# Nanobody variants against a Helicobacter nucleotidyltransferase family protein

Target, a nucleotidyltransferase family protein from Helicobacter: MRSELYLAYQKTTKGREMTTEQNNILSYLAVLKPELEKVGVTKLGLFGSYAKGNTHHNSDIDIVYEIDFDRFKNTIGGGFKYLVFFDKLQQQIQQQFNTDVDLCDASSMPLDKKETLLQGAIYV

Starting nanobody (VHH), numbered sequentially along the chain: QVQLQESGGGLVQPGGSLRLSCAASGYTSGTYSMNWVRQAPGEGREWVSGIHWDDGSTYYADSVKGRFTIARDNVKNTLYLLMDSLKSDDTAVYYCARASLDLVSGDLRWYWGQGTQVTVSS

This is the structural model for those sequences.
């Protein structure tokens, strides 16, 4: 699953320019993915301007995830613990890249909205 | 704190082999994974391979699948990357990285080593 998305990224490298910044973010997410899977994260990826390679000074790093909430609840806990966990994760990524980060939970997002908002997303 | 020290890099001809090592020291609570990430000159970092330390599950980027093998030694607390059939595209600094999640606190921590250079070619 994680390798599958990274493979798709590698297969397109000759016909597509990936920025150093995109690769740094994706490698970081790939390192985190195994740990996040233990608590129910099923998808993790980059979307928005950073995934498209057309960032500007004020661009946020937009990160999407999907999560099995029952698994999260049974490992970390539900309710407030969910909010605290992902707030900490957001802050950690912001510190890593010195750039604002927006974490998007797409677990319940309708398919048509995923196709518009997450167009061009790169999953690890 | 956790410290990671890579070694085993060097100059090798195409088709050659190398074994990288990453010695880990320091305490990590909870579960953790270990990873190899590489960075070629002028490029961003590329994730190469990972292993869950507790159950030994392994994962590989498709660019190295079938050529590289990630392995662990629980007694020495050491991570290995066995690289076979090396190509010029494998030239990079190879970093060891640890990610850990404390299931009680929800704390997610990660650490990088200093890297070891692998050069494939002439």
């Amino acid at each position: 699953m994680r390798s599958e998305l990274y493979l798709a990224y590698q297969k397109t490298t000759k016909g597509r320019e990936m920025t150093t910044e995109q690769n740094n973010i994706l490698s970081y997410l790939a390192v985190l993915k195994p740990e996040l899977e233990k608590v129910g994260v099923t998808k993790l990826g980059l979307f928005g301007s950073y995934a498209k390679g057309n960032t500007h000074h004020n661009s946020d790093i937009d990160i999407v995830y999907e999560i099995d909430f029952d698994r999260f609840k049974n490992t970390i806990g539900g309710g407030f613990k969910y909010l605290v966990f992902f707030d900490k994760l957001q802050q950690q990524i912001q510190q890593q890249f010195n750039t604002d980060v927006d974490l998007c939970d797409a677990s319940s997002m309708p398919l048509d909205k995923k196709e518009t908002l997450l167009q061009g997303a790169i999953y690890v | 704190q956790v410290q990671l020290q890579e070694s085993g890099g060097g100059l090798v001809q195409p088709g050659g082999s190398l074994r990288l090592s990453c010695a880990a020291s320091g305490y990590t609570s909870g579960t953790y994974s270990m990873n190899w990430v590489r960075q070629a000159p002028g490029e961003g970092r590329e994730w190469v391979s990972g292993i869950h330390w507790d159950d030994g599950s392994t994962y590989y980027a498709d660019s190295v699948k079938g050529r590289f093998t990630i392995a662990r030694d629980n007694v020495k607390n050491t991570l290995y990357l066995l690289m076979d059939s090396l190509k010029s595209d494998d030239t990079a600094v190879y970093y060891c990285a640890r990610a850990s999640l404390d299931l009680v606190s929800g704390d997610l921590r990660w650490y990088w080593g200093q890297g070891t250079q692998v050069t494939v070619s002439s």

All structures and outcomes described here are computed predictions, not experimental measurements.

(1) Variant T31Q+L103Q is classified as reducing predicted affinity relative to the starting design, which remains the baseline. Before mutation, CDR1 residue T31 hydrogen-bonds to and rests against target K38, while CDR3 residue L103 grazes target V39, T75 and I76. The variant cannot be placed reliably on the target, and the effects of the two glutamines are not separable.

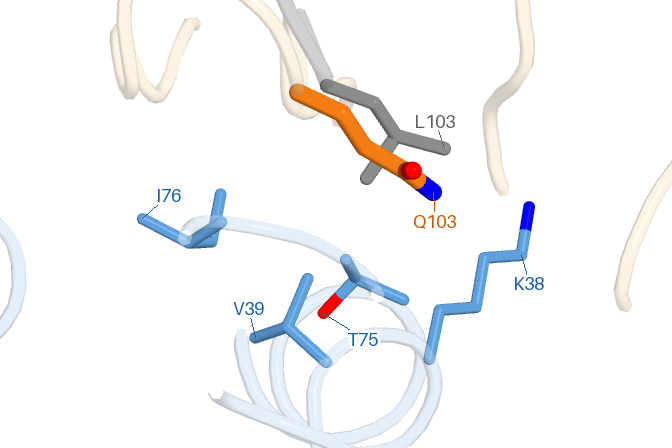
L103Q near target K38, V39, T75 and I76, with the old side chain in gray, the new one in orange and target residues in blue. The close-ups each come from a single predicted structure, whose polar contacts are dashed; the text follows the consensus of the predictions, so the two can differ.

(2) With H52N, the binder is predicted to underperform the baseline. H52 in CDR2 lies against target P34, and the variant has no dependable binding geometry. Losing the contact between the two rings may be responsible, since asparagine offers less surface.

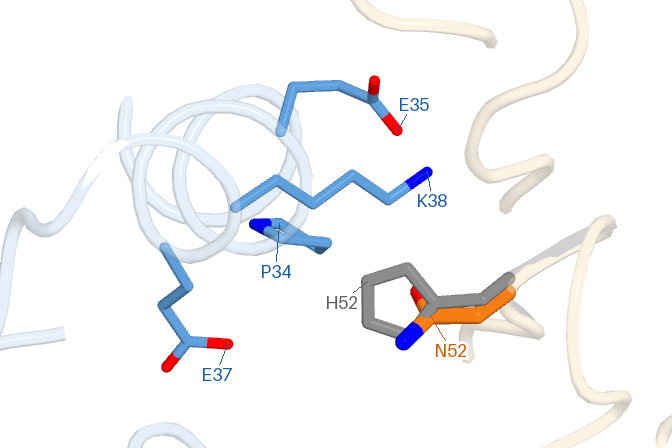
H52N superimposed on the baseline pose, with target P34, E35, E37 and K38.

(3) The predicted effect of H52N+A99V is to strengthen binding. N52 gives up target P34 and only brushes K38, but V99 in CDR3 reaches target E35 as well as V31, which alanine already touched. Binder W47 and W110 also gain contact with target V31, and binder Y59 with P34. Because H52N alone is unfavorable, the gain points to valine, whose extra methyl groups probably fill space against the target helix. Both mutations enter the baseline.

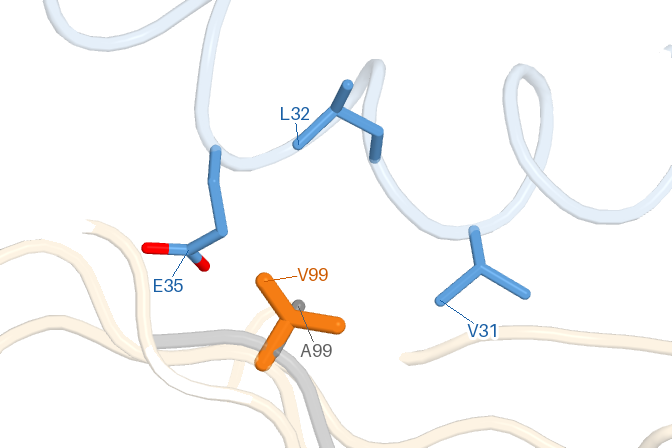
A99V with target V31, L32 and E35.

(4) S33R+V99Y looks like a large step backward in predicted binding. In the baseline, binder S33 hydrogen-bonds to target E35 through both backbone and side chain, and V99 sits against target V31 and E35. The variant yields no trustworthy pose. Tyrosine may be too bulky for the space valine occupies, although this pair does not isolate that effect.

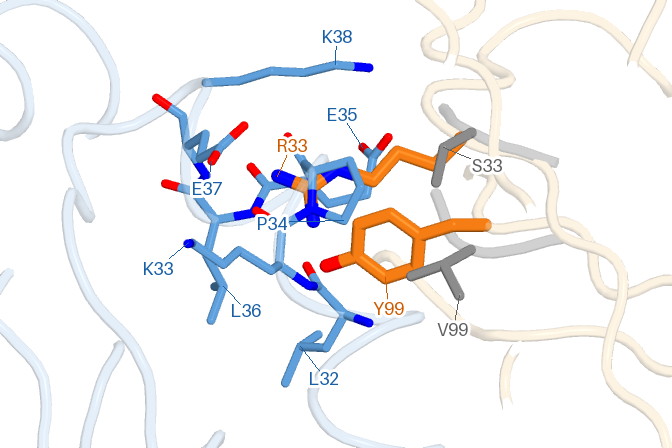
S33R+V99Y superimposed on the baseline pose, with target residues L32 through K38.

(5) Variant T31Q is classified as strongly reducing predicted affinity. The hydrogen bond from T31 to target K38 gives way to a marginal contact, and a new contact between binder L103 and target I76 does not compensate. Glutamine can also form hydrogen bonds, so the short reach of threonine appears to matter more than polarity alone.

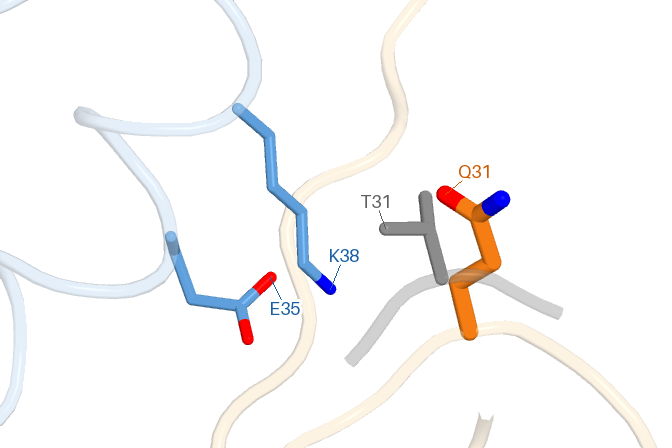
T31Q with target E35 and K38.

(6) With Y32R+N52Q, the binder is predicted to fall far short of the baseline. Binder Y32 makes a backbone hydrogen bond with target K38, which N52 touches only lightly. No reliable complex is obtained for the variant. An arginine near this lysine could cause charge repulsion, but the longer amide at position 52 may also contribute.

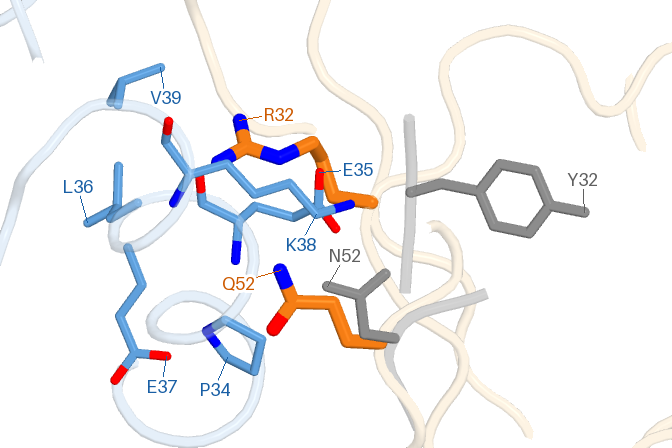
Y32R+N52Q superimposed on the baseline pose, with target residues P34 through V39.

(7) The expected effect of D54Y+V99L is to weaken binding greatly. D54Y removes the CDR2 carboxylate that forms a salt bridge with target K38, and V99L lengthens the side chain facing target V31 and E35. The variant's placement is uncertain, so lost charge pairing and crowding both remain possible causes.

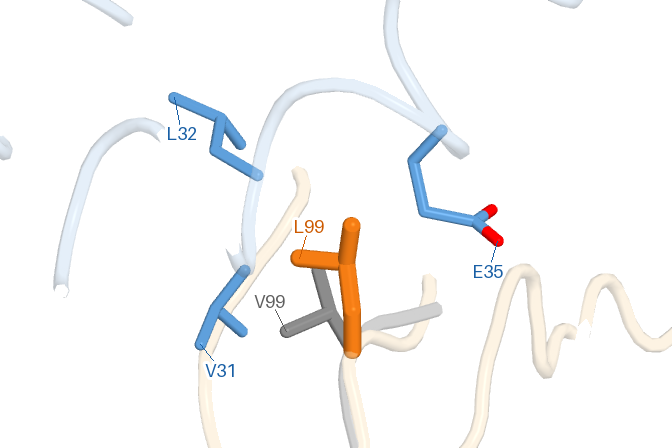
V99L superimposed on the baseline pose, with target V31, L32 and E35.

(8) L108V looks like a step backward in predicted binding. Either residue at this CDR3 position contacts target L32 and makes a backbone hydrogen bond with target Q92, so the contacts do not explain the loss. The shorter valine may fill the site less completely.

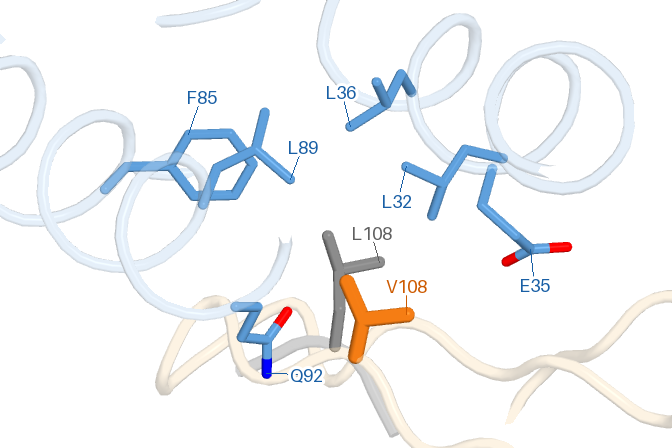
L108V with target L32, E35, L36, F85, L89 and Q92.

(9) Variant N35W is classified as reducing predicted affinity. Tryptophan meets target V31, as asparagine does, but binder V99 loses its own contact with that residue. The large indole probably competes with V99 for the same small hydrophobic surface.

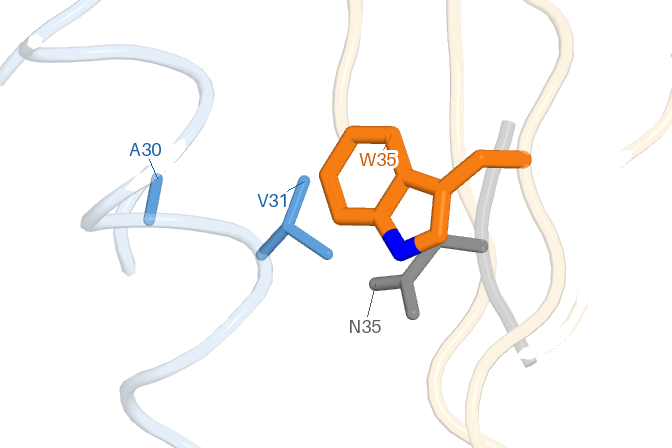
N35W with target A30 and V31.

(10) With L103R+W110H, the binder is predicted to outperform the baseline. R103 lies against target T75 and I76, which leucine only skimmed. H110 gives up the tryptophan's contacts with target V31 and L32, but stays against Y28 and adds a hydrogen bond to it. Binder N52 replaces T31 as a hydrogen-bond partner of target K38, and binder W47 loses its backbone bond to target S27. Either mutation could account for the gain, and both are carried forward.

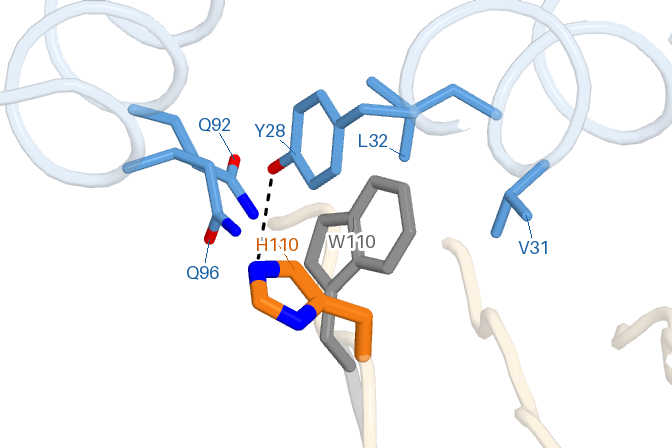
W110H with target Y28, V31, L32, Q92 and Q96.

(11) The modelled effect of T31A+R103K is to weaken binding sharply. In the baseline, T31 hydrogen-bonds to target E35 and leans on K38, while R103 covers target T75 and I76. Neither replacement holds a stable contact. The binder shifts, losing the hydrogen bonds from its Y32 and N52 to target K38 and from its H110 to target Y28. Keeping a positive charge at position 103 is not enough to preserve the interface in this pair.

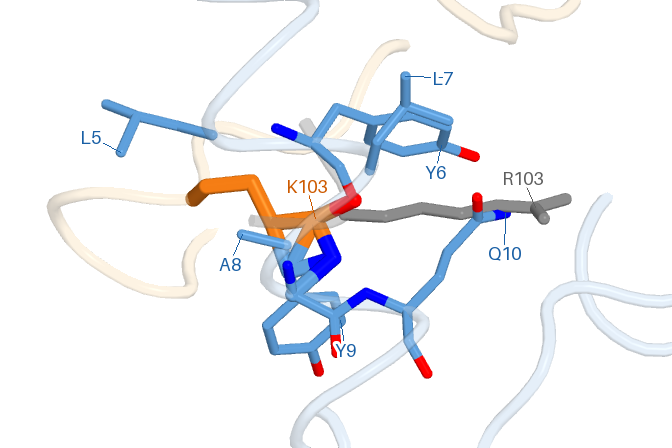
R103K with the baseline binder superimposed on the variant's pose, showing target residues L5 through Q10.

(12) L101M+R109Q looks neutral for predicted binding. M101 keeps the leucine's contacts with target V39 and F85 and extends to E35 and L36, whereas position 109 has no persistent target contact in either form. Binder Y59 gains a hydrogen bond to target E37, and binder R45 loses a backbone bond to target S27. The wider reach brings no net advantage, and the baseline is unchanged.

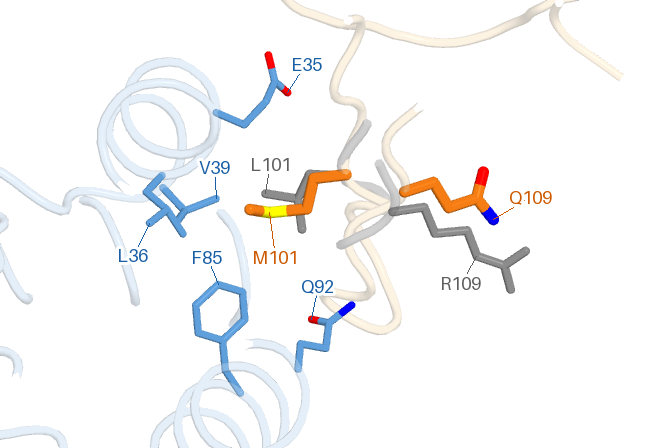
L101M+R109Q with target E35, L36, V39, F85 and Q92.

(13) Variant R103L+G106Y is classified as enhancing predicted affinity. Position 103 returns to leucine, in only glancing contact with target V39 and I76. Where G106 scarcely reaches target F85, Y106 spreads across I76, V84, F85 and K88. Backbone hydrogen bonds form from binder W47 to target S27 and from L101 to target E35, while binder T31, R45 and N52 each lose a hydrogen bond. Aromatic cover of a largely hydrophobic patch is a plausible explanation, although G106Y is not tested alone. The variant becomes the baseline.

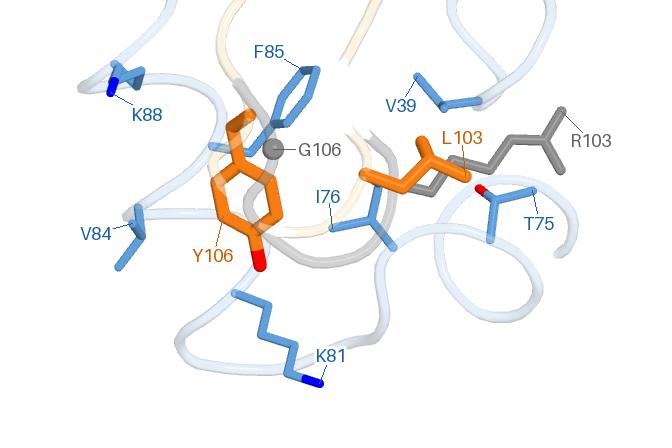
R103L+G106Y with target V39, T75, I76, K81, V84, F85 and K88.

(14) With S33R, the binder is predicted to outperform the baseline. Arginine keeps the serine's contact with target P34 but gives up its hydrogen bonds to E35. Binder T31 gains a backbone bond to target K38, and binder L101 and L103 settle against target E35 and I76, respectively. These gains appear to outweigh the losses, which include the salt bridge from binder D54 to K38 and, at binder W47, the backbone bond to target S27 and the contact with V31. S33R is carried forward. The result also casts suspicion on V99Y in variant 4, though the backgrounds differ.

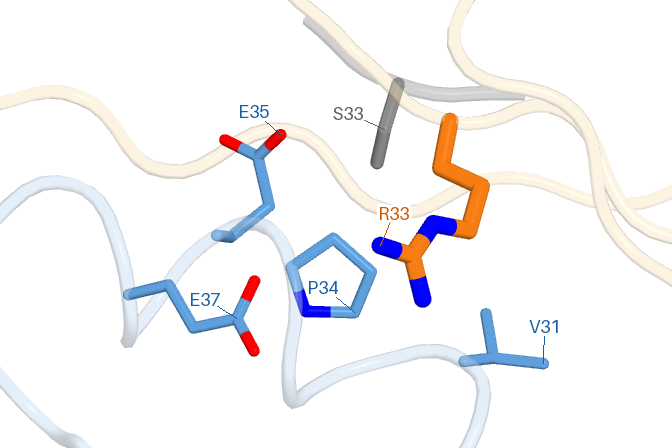
S33R with target V31, P34, E35 and E37.

(15) The predicted effect of H110S is to leave binding about as it is. H110 hydrogen-bonds to target Y28 and rests against Y28 and Q96, both of which serine hardly reaches. The histidine's contacts therefore seem dispensable in this background. The baseline keeps H110.

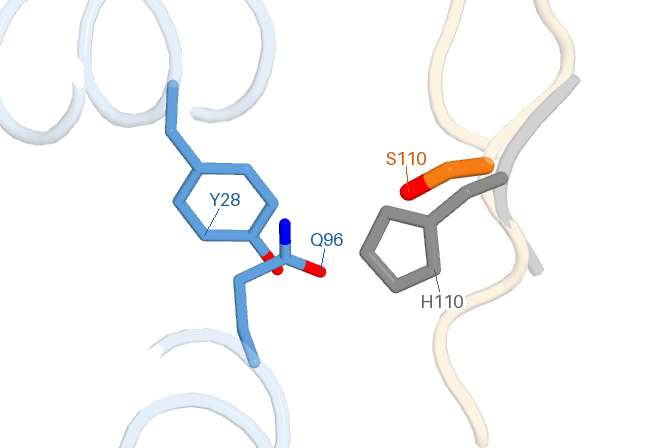
H110S with target Y28 and Q96.

(16) L103T+H110V looks like a major setback for predicted binding. T103 retains only a trace of the leucine's contact with target I76, and V110 still touches target Y28 but loses the hydrogen bond and the Q96 contact. Binder L101 disengages from target E35, and binder Y106 loses its backbone bond to target Q92. Since serine is tolerated at position 110, loss of histidine alone is an unlikely cause. The shorter, more polar T103 or the branched V110 may unsettle CDR3.

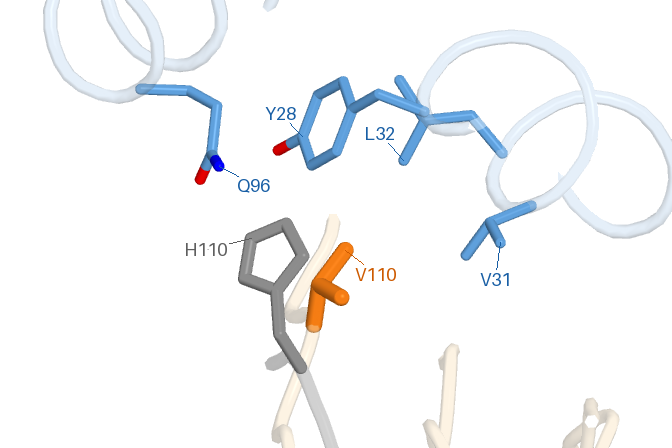
H110V with target Y28, V31, L32 and Q96.

(17) Variant L108Y is classified as strongly reducing predicted affinity. Tyrosine stays against target Q92 but loses the leucine's backbone hydrogen bond to it and the contact with target L32. Binder S105 and Y106 lose their backbone bonds to target K88 and Q92, respectively, and binder H110 leaves target Q96. The ring probably cannot fit the leucine's site and displaces the surrounding loop.

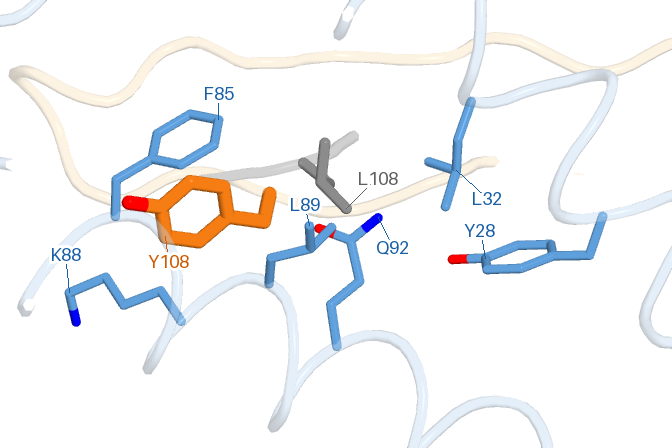
L108Y with target Y28, L32, F85, K88, L89 and Q92.

(18) With T31I+L108N, the binder is predicted to underperform the baseline by a wide margin. Baseline T31 makes a backbone hydrogen bond with target K38, and L108 engages target L32 and Q92. The variant has no credible pose from which to read new contacts. A polar amide is likely a poor partner for L32, but replacing the hydroxyl at position 31 with hydrocarbon may also be costly.

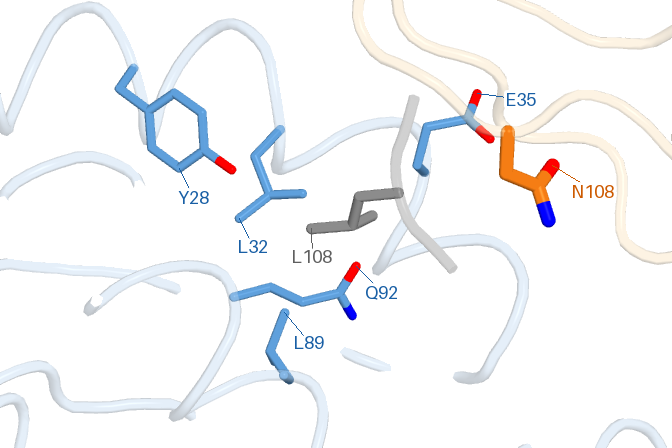
L108N superimposed on the baseline pose, with target Y28, L32, E35, L89 and Q92.

The best design overall is variant 14, which carries S33R+H52N+A99V+G106Y+W110H relative to the start. It is predicted to bind far better than the starting design, and its interface is modelled with confidence.

Final sequence: QVQLQESGGGLVQPGGSLRLSCAASGYTSGTYRMNWVRQAPGEGREWVSGINWDDGSTYYADSVKGRFTIARDNVKNTLYLLMDSLKSDDTAVYYCARVSLDLVSYDLRHYWGQGTQVTVSS

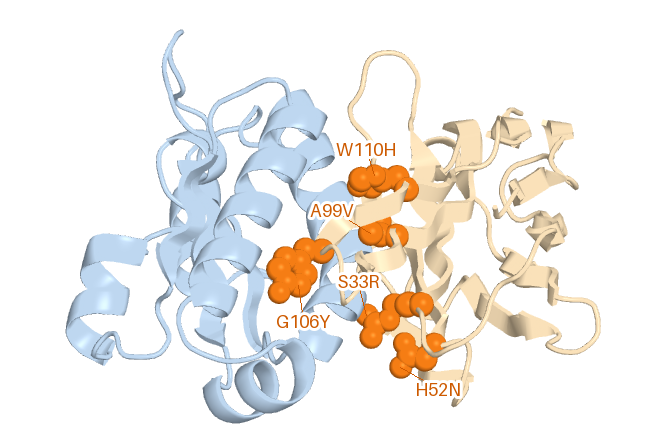
The final complex, with the target in pale blue, the binder in pale orange and side chains that differ from the start as orange spheres.

Against this helical surface, the predictions favor an interface carried mainly by CDR3, with hydrophobic side chains matched in size to their sites. They prefer valine at binder position 99, facing target V31 and E35, and leucine at 108, facing target L32 and Q92. Leucine or methionine appears to suit position 101, beside target F85. Tyrosine at 106, together with leucine at 103, covers the patch formed by target I76, V84 and F85. Binder D107 pairs with target K88, and backbone hydrogen bonds tie the loop to target E35, K88 and Q92. Position 110 accepts either histidine or serine.

Outside CDR3, the predictions favor threonine at binder position 31 beside target K38, a compact asparagine at 35 beside target V31 and, in the final background, arginine at 33 over target P34. Framework residues R45 and W47 extend the interface to target N24, S27 and A30. The predictions argue against glutamine at 31, tryptophan at 35, valine or tyrosine at 108, and H52N without A99V. On the weaker evidence of paired mutations, they also discourage residues larger than valine at 99, glutamine or threonine at 103, and a polar residue at 108.